Interviewer: The target is an organic solvent tolerance-like N-terminal domain-containing protein from Oxalobacteraceae: MRFLLAALALTLPMLASAERADRFQKTVISYDGDMHYDTVKGVSKFSDHVEASKGSLLISSDYLTAAQSPEGDYLYTVTSLKDNVAKFKQKQDSANDKWVNGEGKSIAYREKDDLLTIDDNAKVRIIENGNVTGEATGAKITYDAKTEQIVVKSASDTTGSGKKVRSMLILMPKPAPLKK

The starting design is a 75-residue minibinder: MIIFEGGDVEIRAWVRPVDPKGKPPQYHVEIRARKKGSGKKRNMLVIFKDKEDMEAFLKSSELEEFIESLIEALQ

Here is the predicted structure of the unmutated complex.
């Protein structure tokens, strides 16, 4: 009986966590530079050491644009200067300690779909219990946080910058369970 | 507008309703921190779609935690 109550408590937080998925959490944007708001377009722009958090999602960059759709959902677009990269990390709901870390020249987060898109020199890593268990690189990577699926797009656009990023997938074996 | 102080850090916080044309209204809580006698600053914008959620945040310990984090960031 009491063990079943503890088990039920563990499962109840999982269900509540699903309703509290990151796309439904409030957005906090921290920045050192300036903020410009266009009241006509519903667009905010932020500069200098920008960090956006939304639940477990953390995005960092040099610049961020927050654009409100007609329905009220936001598209967050982040970029960084030549010597920096835009980064994100987000916890996955499928396991206790499983995270997705991503980086690239620009990152877009579509709030409505809980969808992350990494454009230009994209890299994604899966971190389980503190260990890298997967890595993917490519010209463009999309991450759907609802399904936890990662799609790597090859550099098929030869009319672009002339730079190409090979698509690579590296899977690492999971480490053995801790002895203790 | 509310002003908080922690050592040599001053923090100003206020609410701003945002009503862009052709889009649903939202609420911004702006929190701006500066270190007295320097040019160092760190700011936060919190976006709420629901006024009641924003009002609950203003009464919450989370606001105090954000203020403390800004003070620490500028030490």
């Amino acid at each position: 009986m009491r063990f079943l109550l503890a088990a039920l408590a563990l499962t109840l937080p999982m269900l509540a966590s699903a309703e509290r998925a990151d796309r439904f959490q409030k957005t906090v944007i921290s920045y050192d530079g300036d903020m410009h708001y266009d009241t006509v377009k519903g667009v905010s722009k932020f500069s200098d050491h920008v960090e956006a958090s939304k639940g477990s999602l953390l995005i960092s960059s040099d610049y961020l644009t927050a654009a409100q759709s007609p329905e009220g959902d936001y598209l967050y677009t982040v970029t960084s200067l030549k010597d920096n990269v835009a980064k994100f990390k987000q916890k996955q709901d499928s396991a206790n300690d499983k995270w997705v870390n991503g980086e690239g020249k620009s990152i877009a987060y579509r709030e409505k779909d809980d969808l992350l898109t990494i454009d230009d020199n994209a890299k994604v890593r899966i971190i389980e219990n503190g260990n890298v268990t997967g890595e993917a690189t490519g010209a463009k990577i999309t991450y759907d946080a609802k399904t936890e699926q990662i799609v790597v797009k090859s550099a098929s656009d030869t009319t672009g910058s002339g730079k190409k990023v090979r698509s690579m997938l590296i899977l690492m074996p999971k480490p053995a369970p801790l002895k203790k | 507008m509310i002003i908080f102080e922690g050592g040599d850090v001053e923090i100003r916080a206020w609410v701003r309703p945002v009503d862009p044309k052709g889009k649903p209204p939202q609420y911004h809580v702006e929190i701006r921190a500066r270190k007295k006698g320097s040019g160092k600053k760190r700011n936060m914008l919190v976006i709420f779609k629901d006024k009641e959620d924003m009002e609950a945040f203003l009464k919450s310990s989370e606001l105090e935690e954000f203020i403390e984090s800004l003070i620490e960031a500028l030490q």

Where do they meet?

Designer: The binder's fourth strand pairs with the target's through backbone hydrogen bonds to Thr27, Ile29 and Tyr31. Salt bridges flank this pairing, and a binder loop reaches target Lys41 and Gln68. All structures and outcomes here come from computation, not from an assay.

Interviewer: Call the best design so far the reference. Does predicted binding rise after Leu45Ile + Val46Ile + Lys49Arg?

Designer: No, it falls. Binder Ile45 adds contact with target Tyr31 and Met35, and Ile46 keeps the valine's partners. However, Arg49 loses the salt bridge to target Asp73, and binder Lys41 loses its bridge to target Asp34. Those losses may outweigh the extra packing.

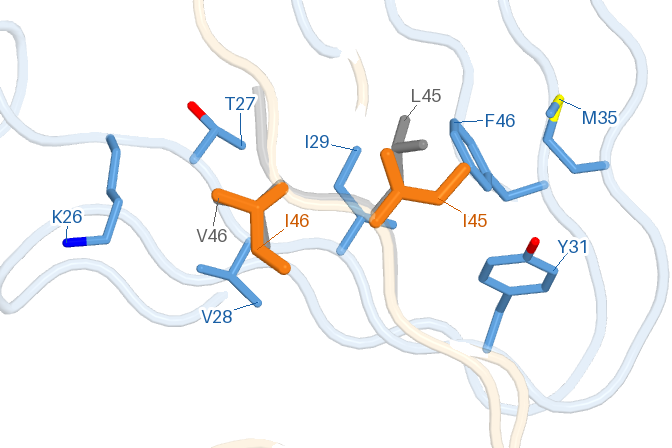
Leu45Ile + Val46Ile near target Val28, Tyr31 and Phe46, with old side chains gray, new ones orange and target residues blue. Throughout, dashed lines are the polar contacts of just the one model drawn; some don't hold up in repeat predictions, and the text doesn't count them.

Interviewer: Is Gln26Ser + Asn43Tyr predicted to strengthen or weaken binding?

Designer: Neither; it stays about the same. Binder Ser26 still hydrogen bonds to target Tyr74, though it gives up the glutamine's other contacts. Tyr43 keeps the backbone pairing with target Tyr31, which needs no particular side chain. The reference stands.

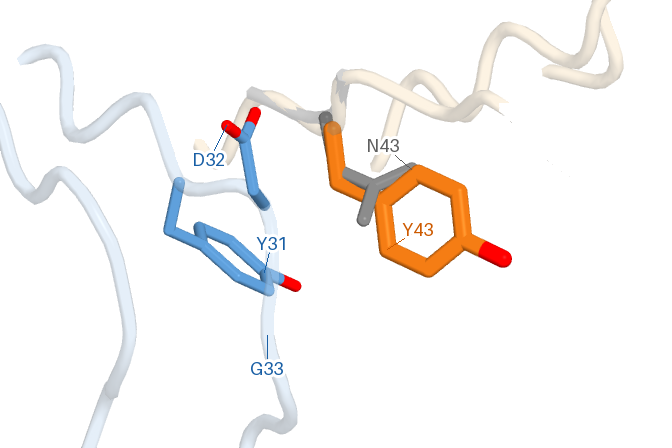
Asn43Tyr beside target Tyr31 and Asp32.

Interviewer: Would you label Pro20Ala + Asn43Ser a predicted gain, loss or neutral?

Designer: A gain, so this becomes the reference. Binder Pro20 rested against target Gly42, whereas Ala20 only grazes that region. Ser43 meets target Tyr31 as the asparagine did. Removing proline might relax the loop, but the contacts don't explain the improvement.

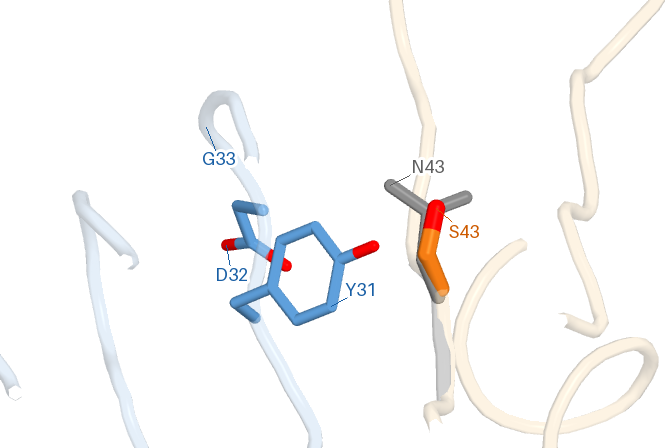
Asn43Ser beside target Tyr31 and Asp32.

Interviewer: Would Asp8Asn + Lys23Arg + Glu64Ser be a gain or a loss in the model?

Designer: Neither one, and the reference stays. Binder positions 8 and 64 have no lasting target contact before or after. Arg23 trades the lysine's hydrogen bonds to the backbone of target Lys41 and Gln68 for bonding to Val40, perhaps an even exchange.

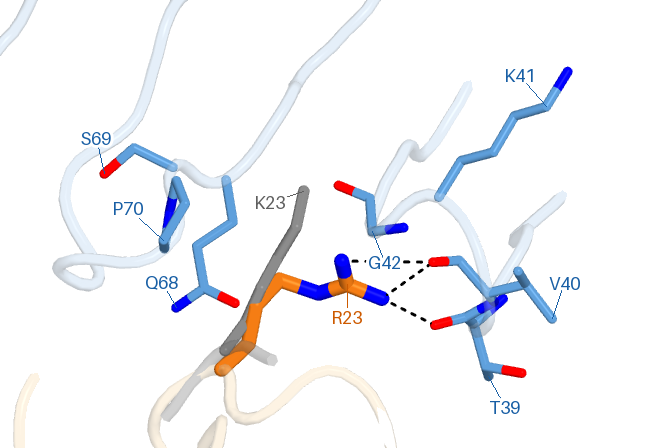
Lys23Arg near target Val40, Lys41 and Gln68.

Interviewer: Does Gly22Ser + Lys41His + Glu62Phe give better predicted affinity than the reference?

Designer: No, far poorer, and the model cannot place the binder reliably. In the reference, binder Gly22 skims target Pro70, Lys41 pairs with target Asp34, and Glu62 with target Lys26. Removing charges at both ends of the strand pairing is a plausible cause, but there are no trustworthy new contacts to inspect.

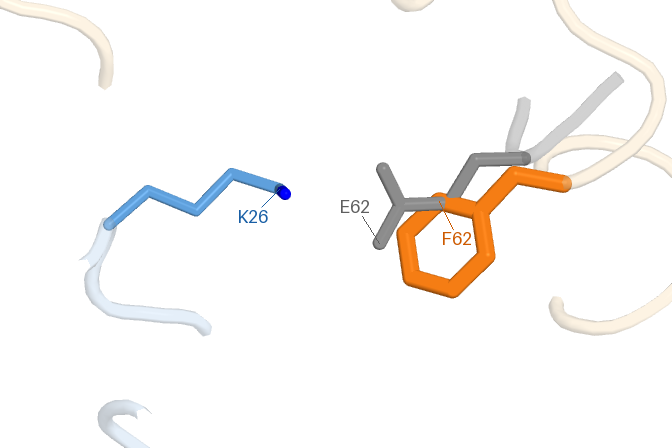
Glu62Phe near target Lys26, with the variant laid onto the earlier design's pose.

Interviewer: Does modelled binding rise after His28Gln + Met44Gln + Phe57Ile?

Designer: No, it drops. Binder Gln28 gains a hydrogen bond to target Tyr74, and Gln44 bonds to target Ser30 while staying against Val28. But Ile57 no longer reaches target Lys26 as the phenylalanine did, and binder Lys49 loses target Asp73. The new bonds apparently don't compensate.

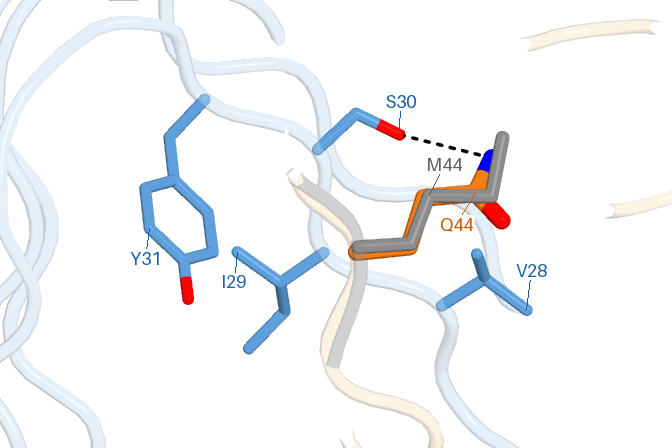
Met44Gln near target Val28 and Ser30.

Interviewer: Is Val18Tyr + Glu62Phe + Phe66Leu expected to strengthen or weaken binding?

Designer: To weaken it greatly. Binder Tyr18 lies against target Tyr37, as the valine did. Phe62 touches target Lys26 but cannot pair with its charge, and Leu66 loses the phenylalanine's contact with target Val28. Both variants containing Glu62Phe fare very badly, which casts suspicion on it without isolating it.

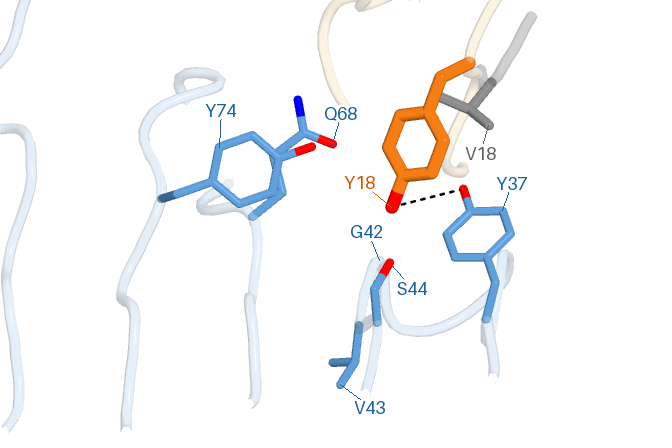
Val18Tyr beside target Tyr37.

Interviewer: Is Gly22Leu + Leu45Ile + Lys49Glu a predicted gain, loss or neutral?

Designer: A loss. Binder Leu22 still only brushes target Pro70, while neighboring Lys23 loses its hydrogen bonds to the target backbone. Ile45 again adds target Tyr31 and Met35. Glu49 forfeits the salt bridges to target Asp73 and Glu111, whose negative charges probably repel it.

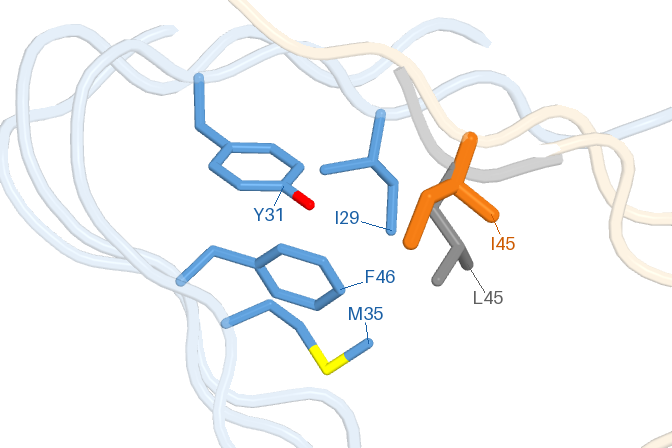
Leu45Ile among target Tyr31, Met35 and Phe46.

Interviewer: Would Glu5Asp + Asp19Lys + Lys23Arg be a computed gain or loss?

Designer: A gain, and all three edits carry forward. Binder position 5 stays off the interface, and 19 remains at its fringe. Arg23 keeps the lysine's bonds to the backbone of target Lys41 and Gln68 and adds Val40, a task suited to arginine's broad hydrogen-bonding tip. Binder Lys21 also gains backbone pairing with target Thr39. Since Lys23Arg appeared earlier in a neutral variant, its surroundings probably matter.

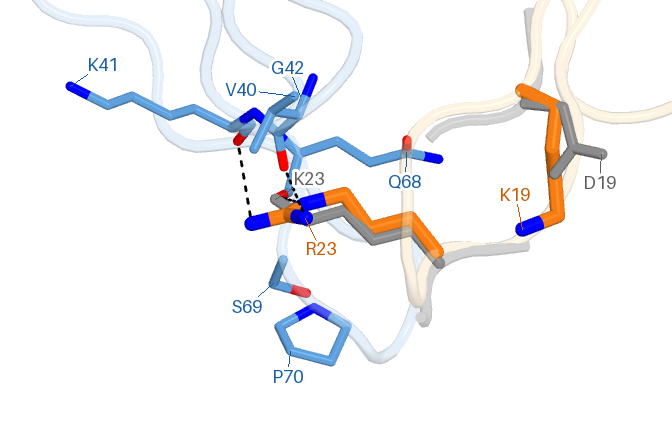
Lys23Arg + Asp19Lys near target Val40, Lys41 and Gln68.

Interviewer: Does Arg23Ile + Arg42Lys improve predicted affinity over this reference?

Designer: No, affinity is poorer. Binder Ile23 still touches target Gln68, but its side chain cannot hydrogen bond, and the loop also loses target Thr39. Lys42 keeps the salt bridge to target Asp32 while losing Glu51, His49, Ser30 and Tyr31. Each arginine seems to link more partners than its replacement can.

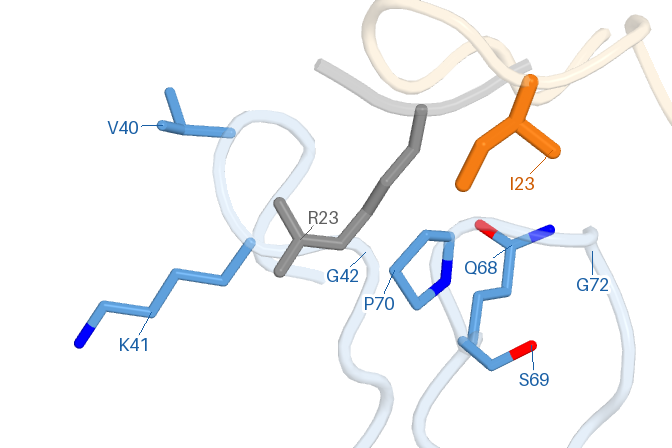
Arg23Ile near target Val40, Lys41 and Gln68.

Interviewer: Does predicted binding rise after Leu45Arg + Ile47Lys + Lys49Asp?

Designer: No, it declines. Binder Arg45 and Lys47 preserve the strand pairing, adding a hydrogen bond to target Ser44 and a salt bridge to target Glu111, respectively. Asp49 loses the lysine's contacts with Glu111 and Tyr74. Placing charges against target Phe46 and Tyr74 may cost more than the new bonds return.

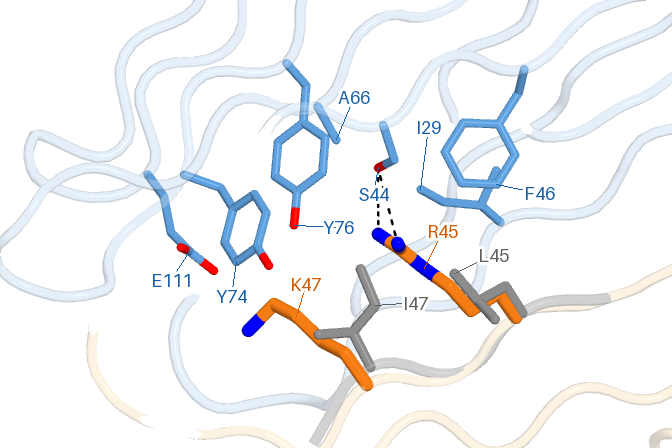
Leu45Arg + Ile47Lys near target Ser44, Phe46, Tyr74 and Glu111.

Interviewer: Should Lys41His + Met44Ala strengthen or weaken binding, according to the model?

Designer: Weaken it. Binder His41, shorter than lysine and mostly uncharged, bonds to the backbone of target Asp32 but loses the salt bridge to Asp34. Ala44 keeps target Ser30 but falls short of Val28. Either loss could be responsible.

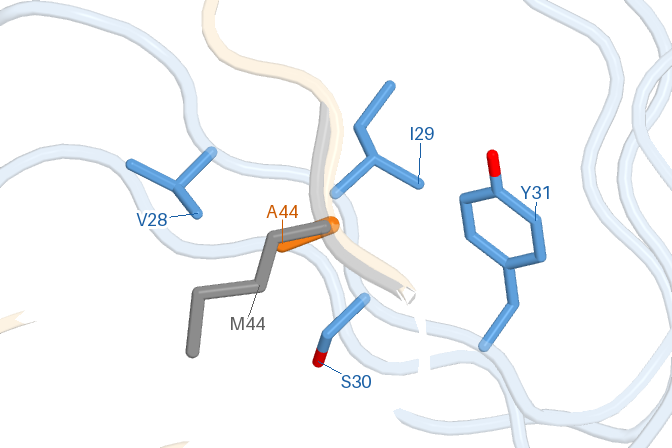
Met44Ala near target Val28 and Ser30.

Interviewer: How is Leu45Tyr + Val46Ser labelled in the predictions: gain, loss or neutral?

Designer: Loss. Binder Tyr45 keeps target Ile29 and Phe46 and adds Met35. Small, polar Ser46 hardly reaches target Lys26 and Val28, which the valine covered. That thinner nonpolar contact may be the cost, though the tyrosine could contribute.

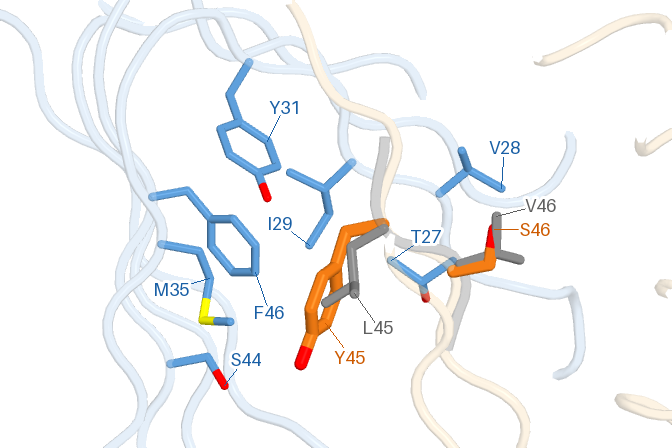
Leu45Tyr + Val46Ser near target Val28, Met35 and Phe46.

Interviewer: Would Lys19Pro + Glu30Ala + Glu62Gln be a predicted gain or loss?

Designer: A loss. Binder positions 19 and 30 had only glancing contacts, but with Pro19 present, the loop loses its hold on target Thr39. Gln62 reduces the salt bridge with target Lys26 to a hydrogen bond, consistent with a preference for negative charge there.

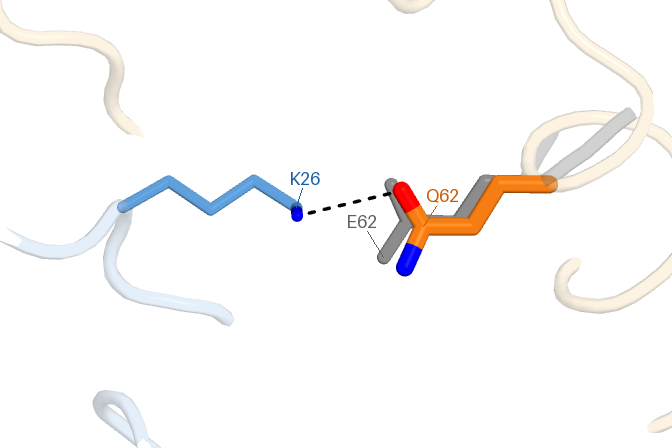
Glu62Gln beside target Lys26.

Interviewer: Does Val18Trp + Gln26Leu + Lys49Ser offer better modelled affinity than the reference?

Designer: No, about equal, so the edits are not kept. Binder Trp18 retains target Tyr37. Leu26 replaces hydrogen bonds to target Tyr37 and Tyr74 with nonpolar contact on Tyr74. Ser49 gives up target Glu111, so that salt bridge seems dispensable, or is offset here.

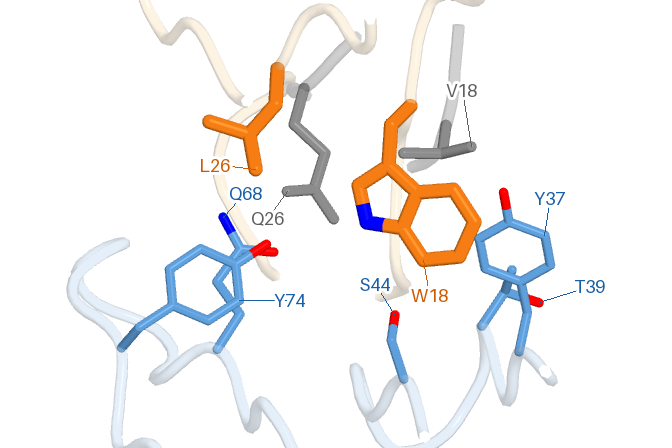
Val18Trp + Gln26Leu near target Tyr37 and Tyr74.

Interviewer: Does computed binding rise after Leu45Ala + Ile47Val + Phe66Thr?

Designer: No, it falls. Binder Ala45 and Val47 keep the strand pairing and still touch target Phe46 and Tyr74, but Thr66 loses target Val28. All three side chains shrink, which probably leaves less nonpolar surface buried.

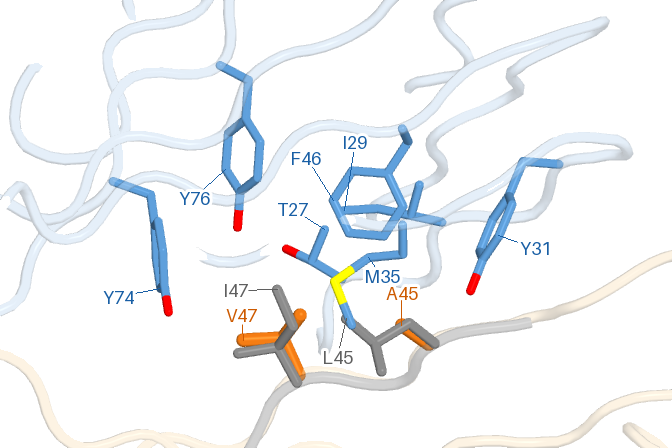
Leu45Ala + Ile47Val near target Thr27, Phe46 and Tyr74.

Interviewer: Is Gly7Pro + His28Arg + Asp50Lys predicted to strengthen or weaken binding?

Designer: To strengthen it, making this the reference. Binder His28 only skimmed target Ser44; the longer Arg28 hydrogen bonds to Ser44 and Tyr74 and lies against Tyr37. It is the likeliest contributor, since binder positions 7 and 50 make no lasting contact, although they could act indirectly.

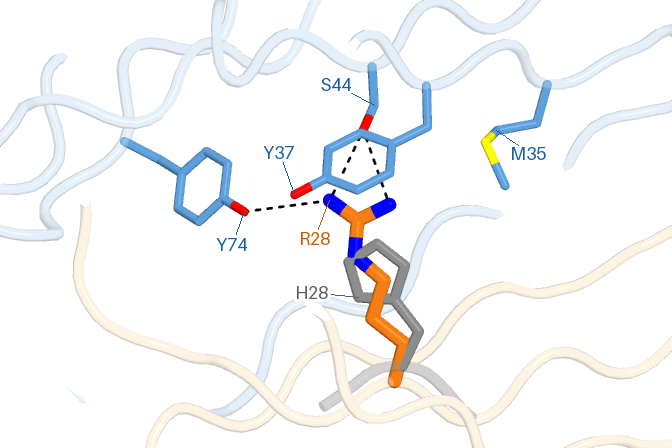
His28Arg among target Tyr37, Ser44 and Tyr74.

Interviewer: Is Lys19Ile + Ala20Phe + Arg23Gln a modelled gain, loss or neutral?

Designer: A loss. Binder Ile19 loses its faint contacts, Phe20 shifts from target Thr39 to Gly42, and Gln23 lacks the arginine's bonds to the target backbone. Binder Lys21 and Pro24 also lose backbone hydrogen bonds, suggesting that the whole loop loosens.

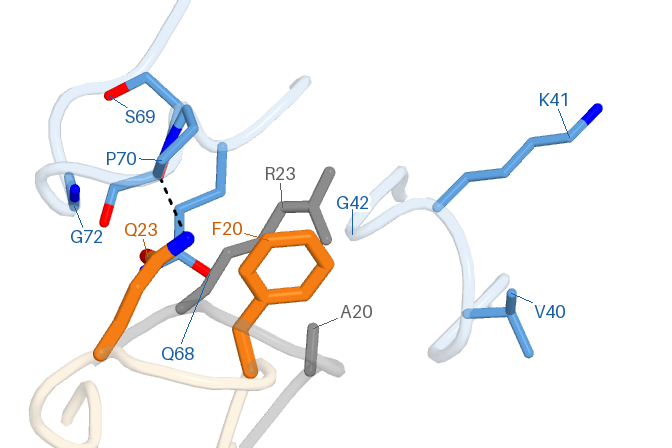
Arg23Gln + Ala20Phe near target Val40, Gly42 and Gln68.

Interviewer: Which design is best overall?

Designer: The one carrying Glu5Asp + Gly7Pro + Asp19Lys + Pro20Ala + Lys23Arg + His28Arg + Asn43Ser + Asp50Lys. It is predicted to bind far better than the start, with a confidently modelled interface: MIIFDGPDVEIRAWVRPVKAKGRPPQYRVEIRARKKGSGKKRSMLVIFKKKEDMEAFLKSSELEEFIESLIEALQ

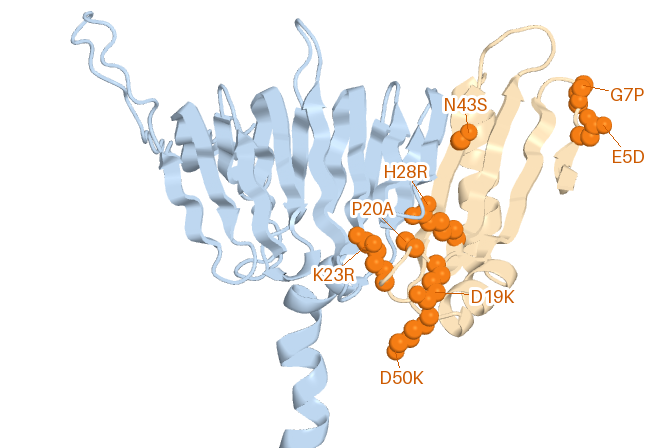
The final complex, with the target pale blue, the binder pale orange and side chains that differ from the start as orange spheres.

Interviewer: What does this target want from a binder?

Designer: Edits always came in groups, so individual preferences are inferred. The predictions favor a strand pairing through binder positions 43, 45 and 47, supported by nonpolar side chains: Leu45 against target Phe46, and Met44, Val46, Phe57 and Phe66 around target Val28 and Lys26.

They also favor matched charges, with binder Lys41 facing target Asp34, Arg42 facing target Asp32 and Glu51, and Glu62 facing target Lys26. Arginine suits binder position 23, where it grips the target backbone, and position 28, where it reaches target Tyr37, Ser44 and Tyr74. Binder positions 26 and 43 appear more tolerant.

In the binder, the predictions argue against shrinking the nonpolar side chains, removing the charge at 41 or 62, putting an acid at 49, or loosening the loop's hold on target Thr39 and Gln68.